# Designing a minibinder against a LytR/AlgR family response regulator

The target is a LytR/AlgR family response regulator transcription factor from Bacteroidota.

Target sequence: QPTDFEIMTDEPSFIFVKSGVLKLKLFFADVTHVQGLKDYAIIHTTSTKIVAKGSVKSMQLLFPPPRFIRVHKSFIVAKDKIQRIEKNRIILGDHQIPIGRNYKADMEREISSL

Starting binder: QINFKELYKEFKNEPEYIMYVFVNIPDEKKLEGAKQLAEVLPEKLLEDMRILIKAGNSLGKKEVVKVFDEEIKKIKAQQ

Folding the sequences together gives this model.
Amino acid sequence: QPTDFEIMTDEPSFIFVKSGVLKLKLFFADVTHVQGLKDYAIIHTTSTKIVAKGSVKSMQLLFPPPRFIRVHKSFIVAKDKIQRIEKNRIILGDHQIPIGRNYKADMEREISSL
Amino acid sequence: QINFKELYKEFKNEPEYIMYVFVNIPDEKKLEGAKQLAEVLPEKLLEDMRILIKAGNSLGKKEVVKVFDEEIKKIKAQQ
Repeated sequence: QPTDFEIMTDEPSFIFVKSGVLKLKLFFADVTHVQGLKDYAIIHTTSTKIVAKGSVKSMQLLFPPPRFIRVHKSFIVAKDKIQRIEKNRIILGDHQIPIGRNYKADMEREISSL
Repeated sequence: QINFKELYKEFKNEPEYIMYVFVNIPDEKKLEGAKQLAEVLPEKLLEDMRILIKAGNSLGKKEVVKVFDEEIKKIKAQQ
């Protein structure tokens, strides 16, 4: 089978995300980070915040590597929106995102590939 | 000008949408919106809203959280 190499098609530039009865068009380039809060995930963009039902784990399927990095049990960040990485936190605009101990090694690997 | 009492009446089974609308209004309008929501939201959604706003970085969030906390306390005192 010729699939021993993977022909990379362009990934979609957007998805539709359900927020209650709405399906909201969301461009991946606009996403800064995703924040888990109980049964909800808050998808932060450069202009708005989208509230979706779901876990951070389920959001990883929508916002996977390499563009997005899970850095904490409650946070996924967009790699291209990171301003600065400190020992235990990521600076992301006016947000300070904690780095979880169990996520630090994978995060450092993803960041070093810049 | 969003009427959050009417929003809740129309979308009470869609808490994500109510939360979506609320978090995206200007910060200076959130206190009035929270007072409107506190009049109509059930305890569970009040708690979810409190957590949402406390976890964010909106200006004036302490006052908004206090509105939700005070209503939760009133509801619990009646049980």

All structures and binding outcomes here are computed predictions, not laboratory measurements.

## 1. Positions 19, 23 and 55

Q: The binder's Met19 packs on target Tyr40 and Val51, Val23 grazes target Lys49 and Val51, and Ala55 meets target Leu37. Are methionine 19 to valine, valine 23 to glutamine and alanine 55 to threonine likely to hurt binding?

A: Yes, predicted binding falls sharply, and the starting design remains the reference. With no reliable pose, no one substitution can be blamed.

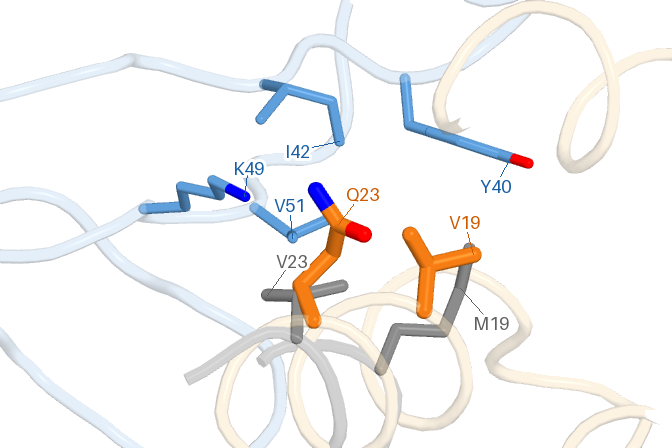
Methionine 19 to valine and valine 23 to glutamine near target Tyr40, Ile42, Lys49 and Val51, with old side chains gray, new ones orange and target residues blue. Each close-up shows one of several predicted models, with close polar atoms joined by dashes; some don't hold up in repeat predictions, and the text doesn't count them.

## 2. Position 52

Q: The binder's Leu52 rests on target Ile42. Does leucine 52 to glutamate at least match the reference?

A: No, it is predicted to fall far short. The pose is uncertain, but burying a charge against a hydrophobic side chain is probably costly.

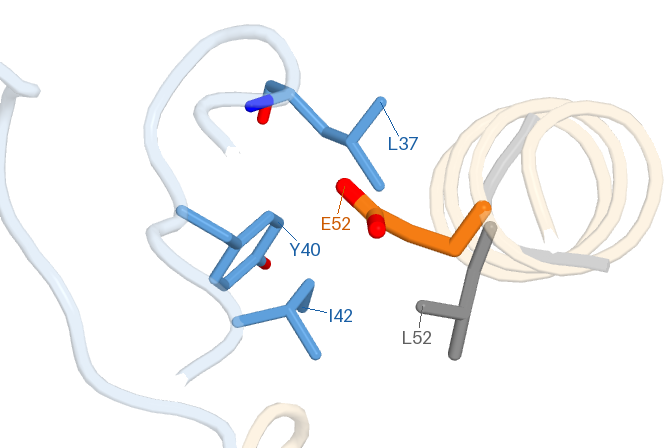
Leucine 52 to glutamate, overlaid on the reference pose, near target Leu37, Tyr40 and Ile42.

## 3. Positions 16, 17 and 52

Q: The binder's Glu16 touches target Ser19, Tyr40 and Val51, Tyr17 touches target Leu22, and Leu52 target Ile42. Does binding rise with glutamate 16 to leucine, tyrosine 17 to glutamine and leucine 52 to methionine?

A: No, computed binding drops steeply. No dependable pose emerges, so the cause stays open.

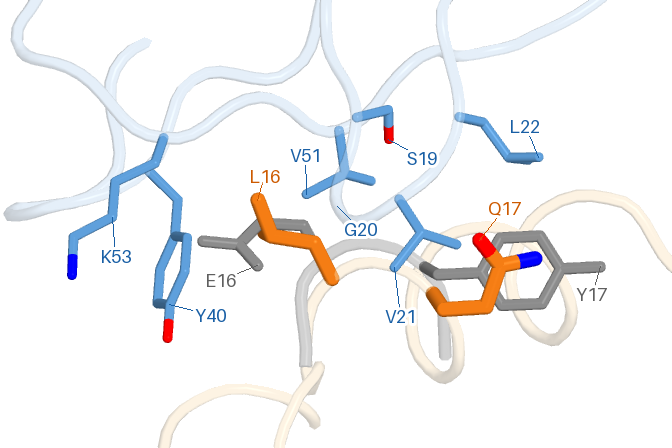
Glutamate 16 to leucine and tyrosine 17 to glutamine near target Ser19, Leu22, Tyr40 and Val51.

## 4. Position 17

Q: The binder's Tyr17 lies against target Leu22. Would tyrosine 17 to arginine harm the interaction?

A: Yes, it likely does. The variant cannot be placed with confidence, but a charged side chain may suit the nonpolar leucine poorly.

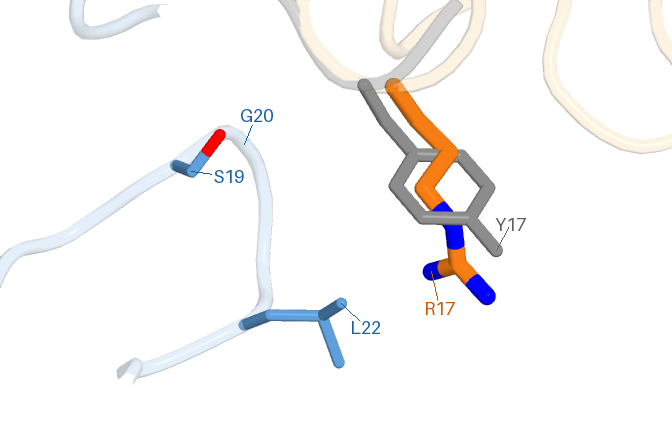
Tyrosine 17 to arginine near target Ser19, Gly20 and Leu22.

## 5. Positions 20, 23 and 62

Q: The binder's Tyr20 covers target Leu22, Leu24, Lys49 and Val51, Val23 brushes the last two, and Lys62 has no lasting contact. Do tyrosine 20 to phenylalanine, valine 23 to isoleucine and lysine 62 to glutamate keep up with the reference?

A: Yes, the variant is predicted to surpass it and becomes the reference. Phe20 adds target Ile50 to its contacts, Ile23 packs on target Lys49 and Val51, and Glu62 stays off the interface. Fuller hydrophobic packing may explain the gain, though no substitution is isolated.

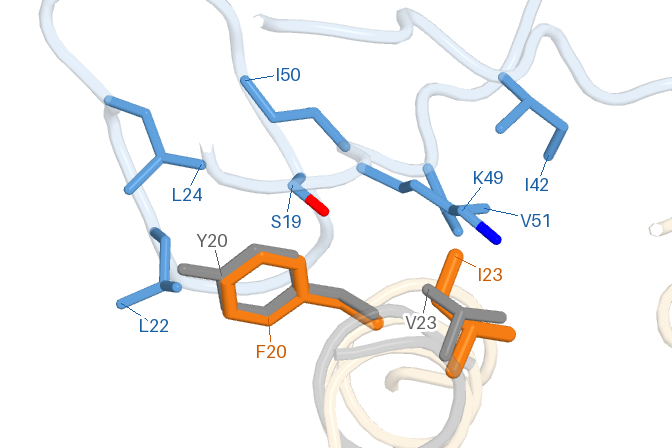
Tyrosine 20 to phenylalanine and valine 23 to isoleucine near target Leu22, Leu24, Lys49, Ile50 and Val51.

## 6. Position 51

Q: The binder's Ile51 packs against target Leu37 and Lys38. Does binding rise after isoleucine 51 to alanine?

A: Yes, predicted binding rises greatly, and this variant becomes the reference. Ala51 touches only target Leu37 in this model, while binder Ile23 loses target Val51 and binder Ala55 loses target Leu37. Fewer contacts do not explain a gain, but a smaller side chain may let the helix settle more comfortably.

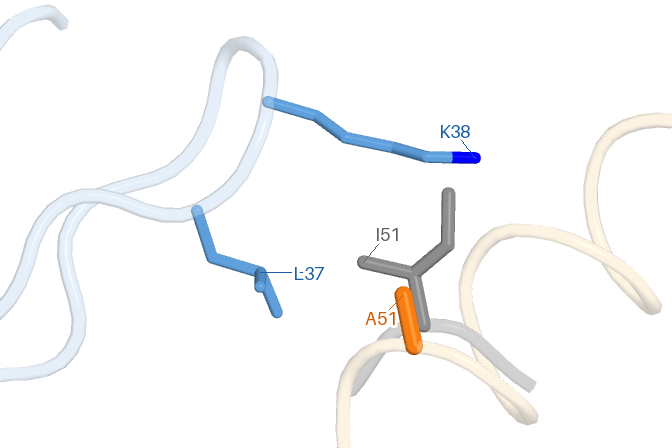
Isoleucine 51 to alanine beside target Leu37 and Lys38.

## 7. Position 11

Q: In a binder loop, Phe11 leans on target Val21. Is phenylalanine 11 to histidine likely to hurt?

A: No, it should help, and the variant becomes the reference. His11 keeps the same contact, so the reason is unclear. A more polar ring might suit a partly exposed loop.

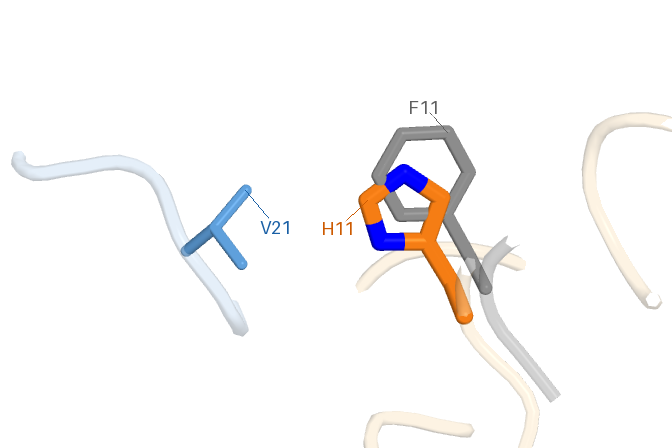
Phenylalanine 11 to histidine beside target Val21.

## 8. Position 11

Q: The binder's His11 now touches target Val21. Is histidine 11 to valine at least as good as the reference?

A: No, modelled binding is far weaker. Val11 makes no lasting target contact, although binder Glu14 gains a hydrogen bond to the backbone of target Val21. Valine may lack the reach of either ring.

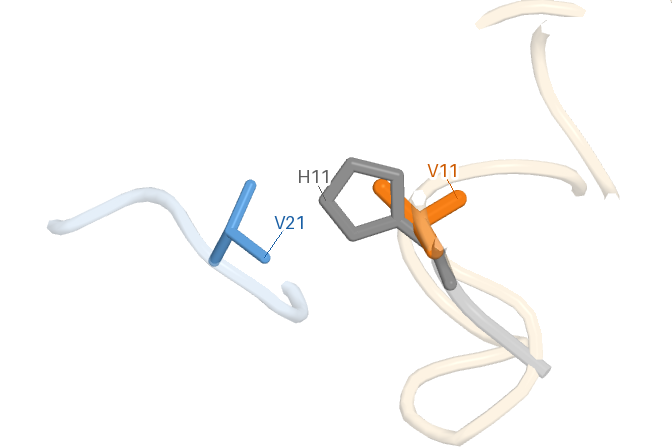
Histidine 11 to valine near target Val21.

## 9. Positions 16, 19 and 24

Q: In the reference, binder Glu16 touches target Ser19, Gly20, Tyr40, Val51 and Lys53. Met19 packs on target Tyr40 and Val51, while Glu16 and Asn24 hydrogen-bond to the target backbone at Gly20 and Lys49, respectively. Do glutamate 16 to lysine, methionine 19 to phenylalanine and asparagine 24 to leucine raise binding?

A: No, predicted binding plunges, leaving no trustworthy pose. Lys16 might repel target Lys53, and leucine's side chain cannot hydrogen-bond, but the effects are inseparable.

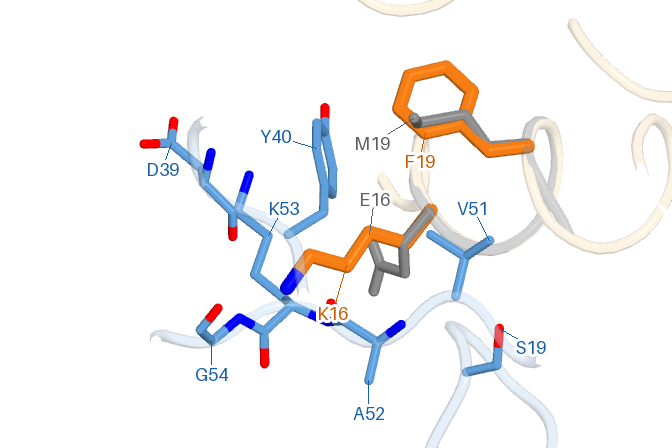
Glutamate 16 to lysine and methionine 19 to phenylalanine, overlaid on the reference pose, near target Ser19, Tyr40, Val51 and Lys53.

## 10. Positions 14, 51 and 52

Q: The reference has binder Glu14 on target Gly20, Ala51 on target Leu37 and Lys38, and Leu52 on target Leu37 and Ile42. Would glutamate 14 to phenylalanine, alanine 51 to arginine and leucine 52 to glutamate hurt?

A: Yes, they are expected to hurt badly, and the pose is unresolved. Glu52, damaging alone in variant 2, may be cause enough.

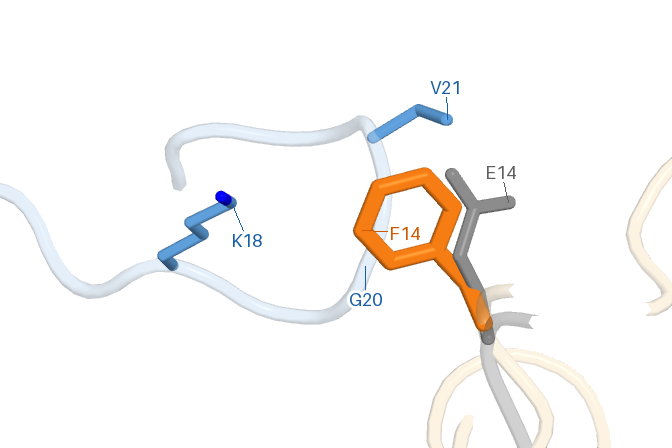
Glutamate 14 to phenylalanine, overlaid on the reference pose, near target Lys18, Gly20 and Val21.

## 11. Positions 14, 20 and 48

Q: The binder's Glu14 meets target Gly20, and Phe20 covers target Leu22, Leu24 and Lys49 through Val51. Asp48 forms a salt bridge with target Lys38 and a hydrogen bond with target Tyr40. Can glutamate 14 to aspartate, phenylalanine 20 to glutamine and aspartate 48 to arginine match the reference?

A: No, the prediction falls far short. Asp14 hydrogen-bonds to the target's Val21 backbone, and Gln20 trades most of its packing for hydrogen bonds to target Ser19 and the Lys49 and Val51 backbone. Arg48 keeps target Tyr40 but loses the salt bridge, one plausible cause among several.

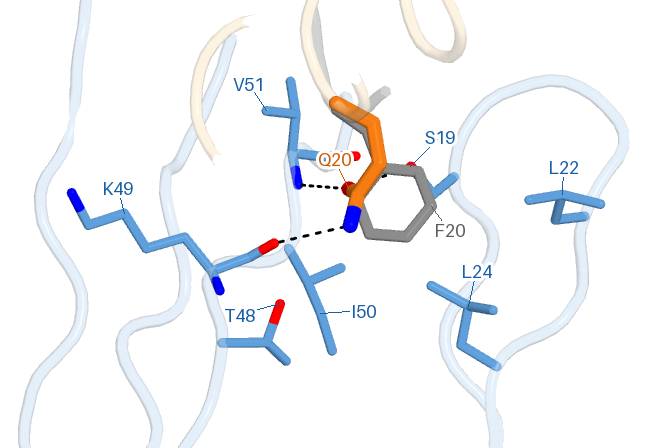
Phenylalanine 20 to glutamine near target Ser19, Leu22, Leu24, Lys49, Ile50 and Val51.

## 12. Position 48

Q: The binder's Asp48 pairs with target Lys38 and hydrogen-bonds to target Tyr40. Does aspartate 48 to phenylalanine strengthen binding?

A: No, computed binding weakens greatly. Phe48 packs on both residues but makes neither polar bond, suggesting that packing cannot replace the carboxylate.

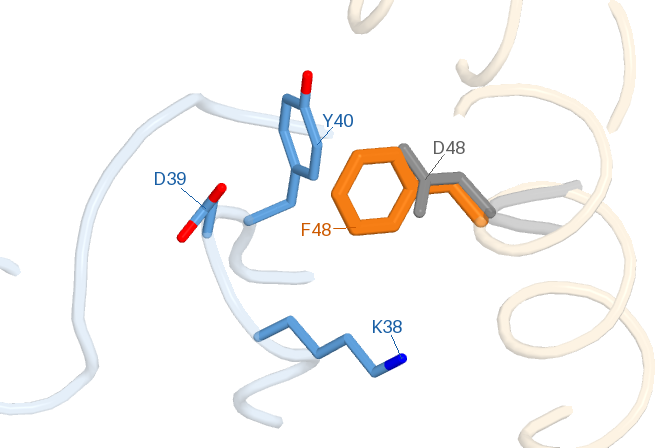
Aspartate 48 to phenylalanine near target Lys38, Asp39 and Tyr40.

## 13. Positions 17, 20 and 44

Q: The binder's Tyr17 and Phe20 share target Leu22, Phe20 also covers target Leu24 and Lys49 through Val51, and Lys44 grazes target Asp39 and Tyr40. Are tyrosine 17 to tryptophan, phenylalanine 20 to tyrosine and lysine 44 to threonine harmful?

A: Yes, severely so in the prediction. Trp17 adds target Val21, Tyr20 loses target Leu22, and Thr44 makes no lasting contact. Binder His11 leaves target Val21, and binder Asp48 loses its hydrogen bond to target Tyr40. The bulkier rings may shift the fit, though no substitution is isolated.

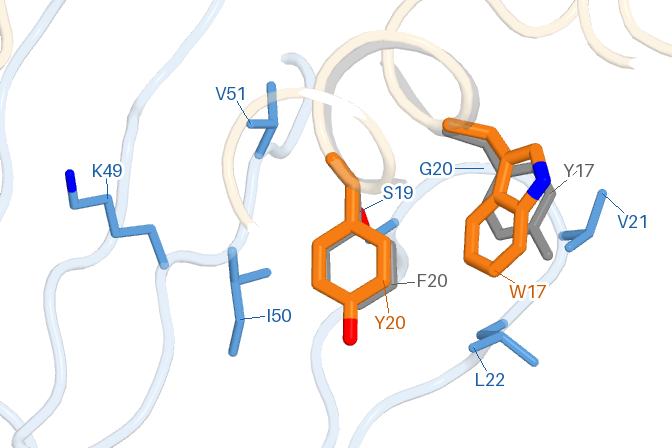
Phenylalanine 20 to tyrosine and tyrosine 17 to tryptophan near target Val21, Leu22, Lys49, Ile50 and Val51.

## 14. Positions 19, 20 and 44

Q: The binder's Met19 sits on target Tyr40 and Val51, Phe20 spans the patch around target Leu22 and Val51, and Lys44 skims target Asp39 and Tyr40. Do methionine 19 to leucine, phenylalanine 20 to glutamine and lysine 44 to alanine keep pace?

A: Yes, predicted binding is about level, and the reference stays. Leu19 keeps both contacts, and Ala44 has none. Gln20 packs on target Ile50 and Val51 and hydrogen-bonds to target Ser19 and the Val51 backbone, perhaps offsetting lost packing. Gln20 alone therefore seems unlikely to explain variant 11.

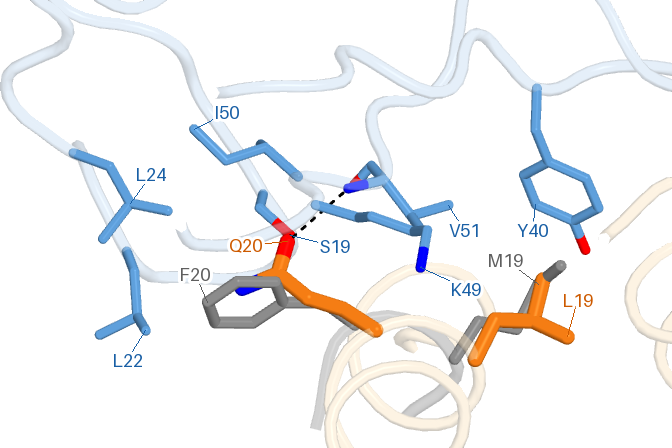
Phenylalanine 20 to glutamine and methionine 19 to leucine near target Ser19, Leu22, Tyr40, Ile50 and Val51.

## 15. Position 14

Q: The binder's Glu14 rests on target Gly20. Does binding rise with glutamate 14 to asparagine?

A: No, it is predicted to fall. Asn14 only brushes target Gly20 and Val21, so the lost length or charge may matter.

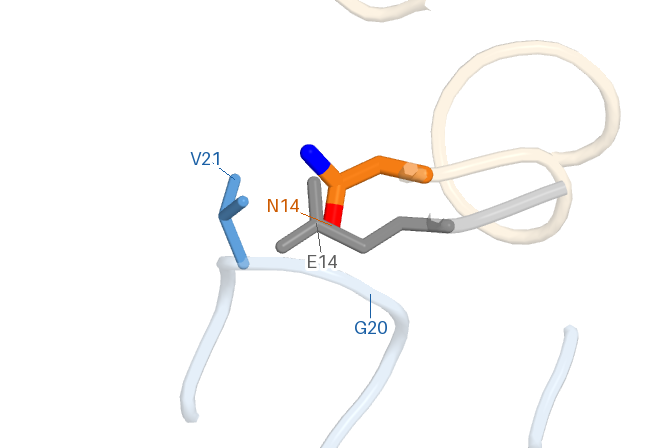
Glutamate 14 to asparagine near target Gly20 and Val21.

## 16. Position 47

Q: The binder's Glu47 just grazes target Lys38. Would glutamate 47 to tyrosine hurt?

A: No, predicted binding stays about the same, and the reference stands. Tyr47 is equally marginal, suggesting that this position contributes little.

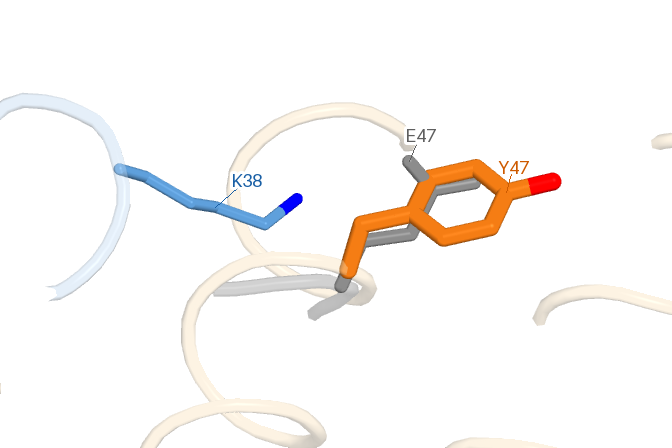
Glutamate 47 to tyrosine near target Lys38.

## 17. Position 20

Q: The binder's Phe20 packs on target Leu22, Leu24 and Lys49 through Val51. Does phenylalanine 20 to glutamate measure up to the reference?

A: Yes, it roughly matches in the prediction, without replacing it. Glu20 keeps target Ile50 and Val51 and hydrogen-bonds to target Ser19 and the Val51 backbone. Binder Glu14 and Glu16 gain salt bridges with target Lys18, while His11 loses target Val21 and Glu16 its bond to target Gly20. The gains and losses may cancel.

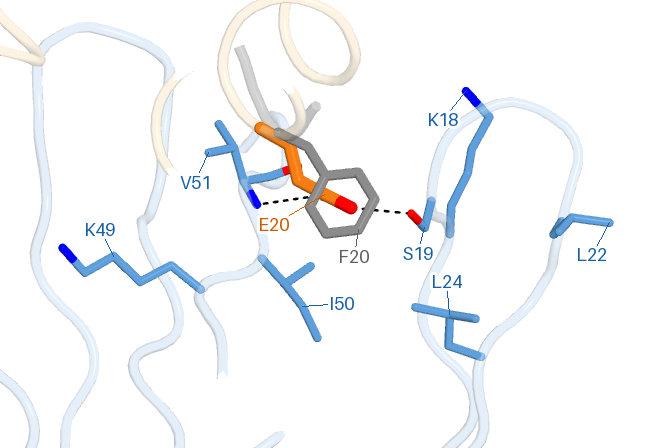
Phenylalanine 20 to glutamate near target Lys18, Ser19, Leu22, Ile50 and Val51.

## 18. Position 17

Q: The binder's Tyr17 packs on target Leu22. Does tyrosine 17 to valine raise binding?

A: No, computed binding stays about flat, and the reference is kept. Val17 still reaches target Leu22, so a small nonpolar group seems sufficient. Binder Glu14 gains a hydrogen bond to the target's Val21 backbone as His11 loses that residue. Losing this contact alone thus cannot explain variant 8.

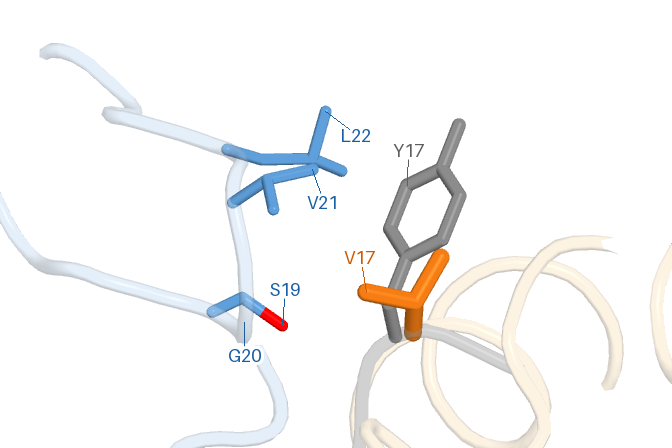
Tyrosine 17 to valine near target Val21 and Leu22.

## 19. Positions 19, 23 and 24

Q: The binder's Met19 touches target Tyr40 and Val51, Ile23 packs on target Lys49, and Asn24 hydrogen-bonds to that lysine's backbone. Are methionine 19 to leucine, isoleucine 23 to leucine and asparagine 24 to glutamate likely to hurt?

A: Yes, predicted binding drops sharply. Leu19 keeps its contacts, Leu23 only skims target Val51, and Glu24 bonds to target Thr48 instead. Binder Asp48 also loses its salt bridge. Since variant 14 tolerates Leu19, suspicion falls on the other two substitutions.

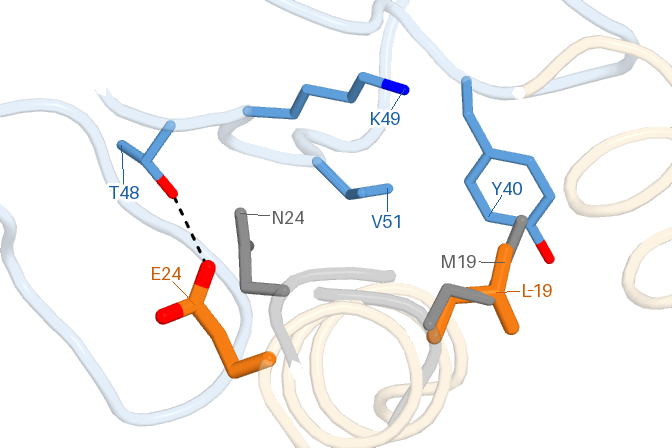
Methionine 19 to leucine and asparagine 24 to glutamate near target Tyr40, Thr48, Lys49 and Val51.

## What the predictions favor

The best design is variant 7, which carries His11, Phe20, Ile23, Ala51 and Glu62 and is predicted to bind far better than the start.

Final binder: QINFKELYKEHKNEPEYIMFVFINIPDEKKLEGAKQLAEVLPEKLLEDMRALIKAGNSLGKEEVVKVFDEEIKKIKAQQ

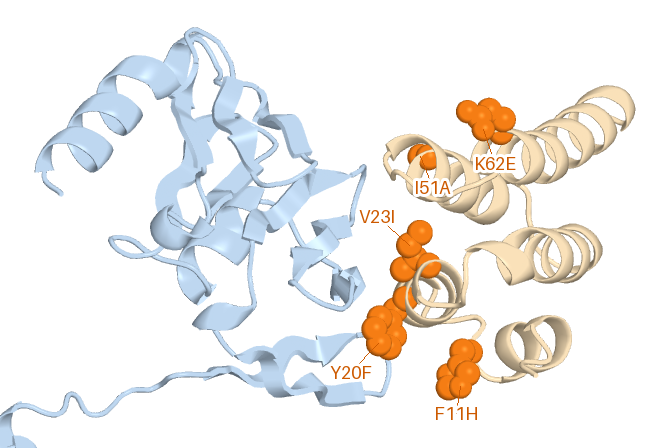
The final complex, with the target pale blue, the binder pale orange and side chains that differ from the start as orange spheres.

Two binder helices and a loop carry the modelled interface. On one helix, the predictions favor small alanine at 51 and hydrophobic leucine at 52 against target Leu37 and Ile42, with aspartate at 48 for target Lys38 and Tyr40.

On the other, position 17 takes tyrosine or valine against target Leu22, and position 19 methionine or probably leucine against target Tyr40 and Val51. Position 20 accepts either phenylalanine's packing or the hydrogen bonds of glutamate and probably glutamine. Glu16 and Asn24, which bond to the target backbone, and Ile23 seem worth keeping, though none is tested alone. The loop favors histidine at 11 and glutamate at 14, near target Val21 and Gly20.

In the binder, the predictions argue against glutamate at 52, isoleucine's bulk at 51, replacing the carboxylate at 48, arginine at 17, asparagine at 14 and valine at 11.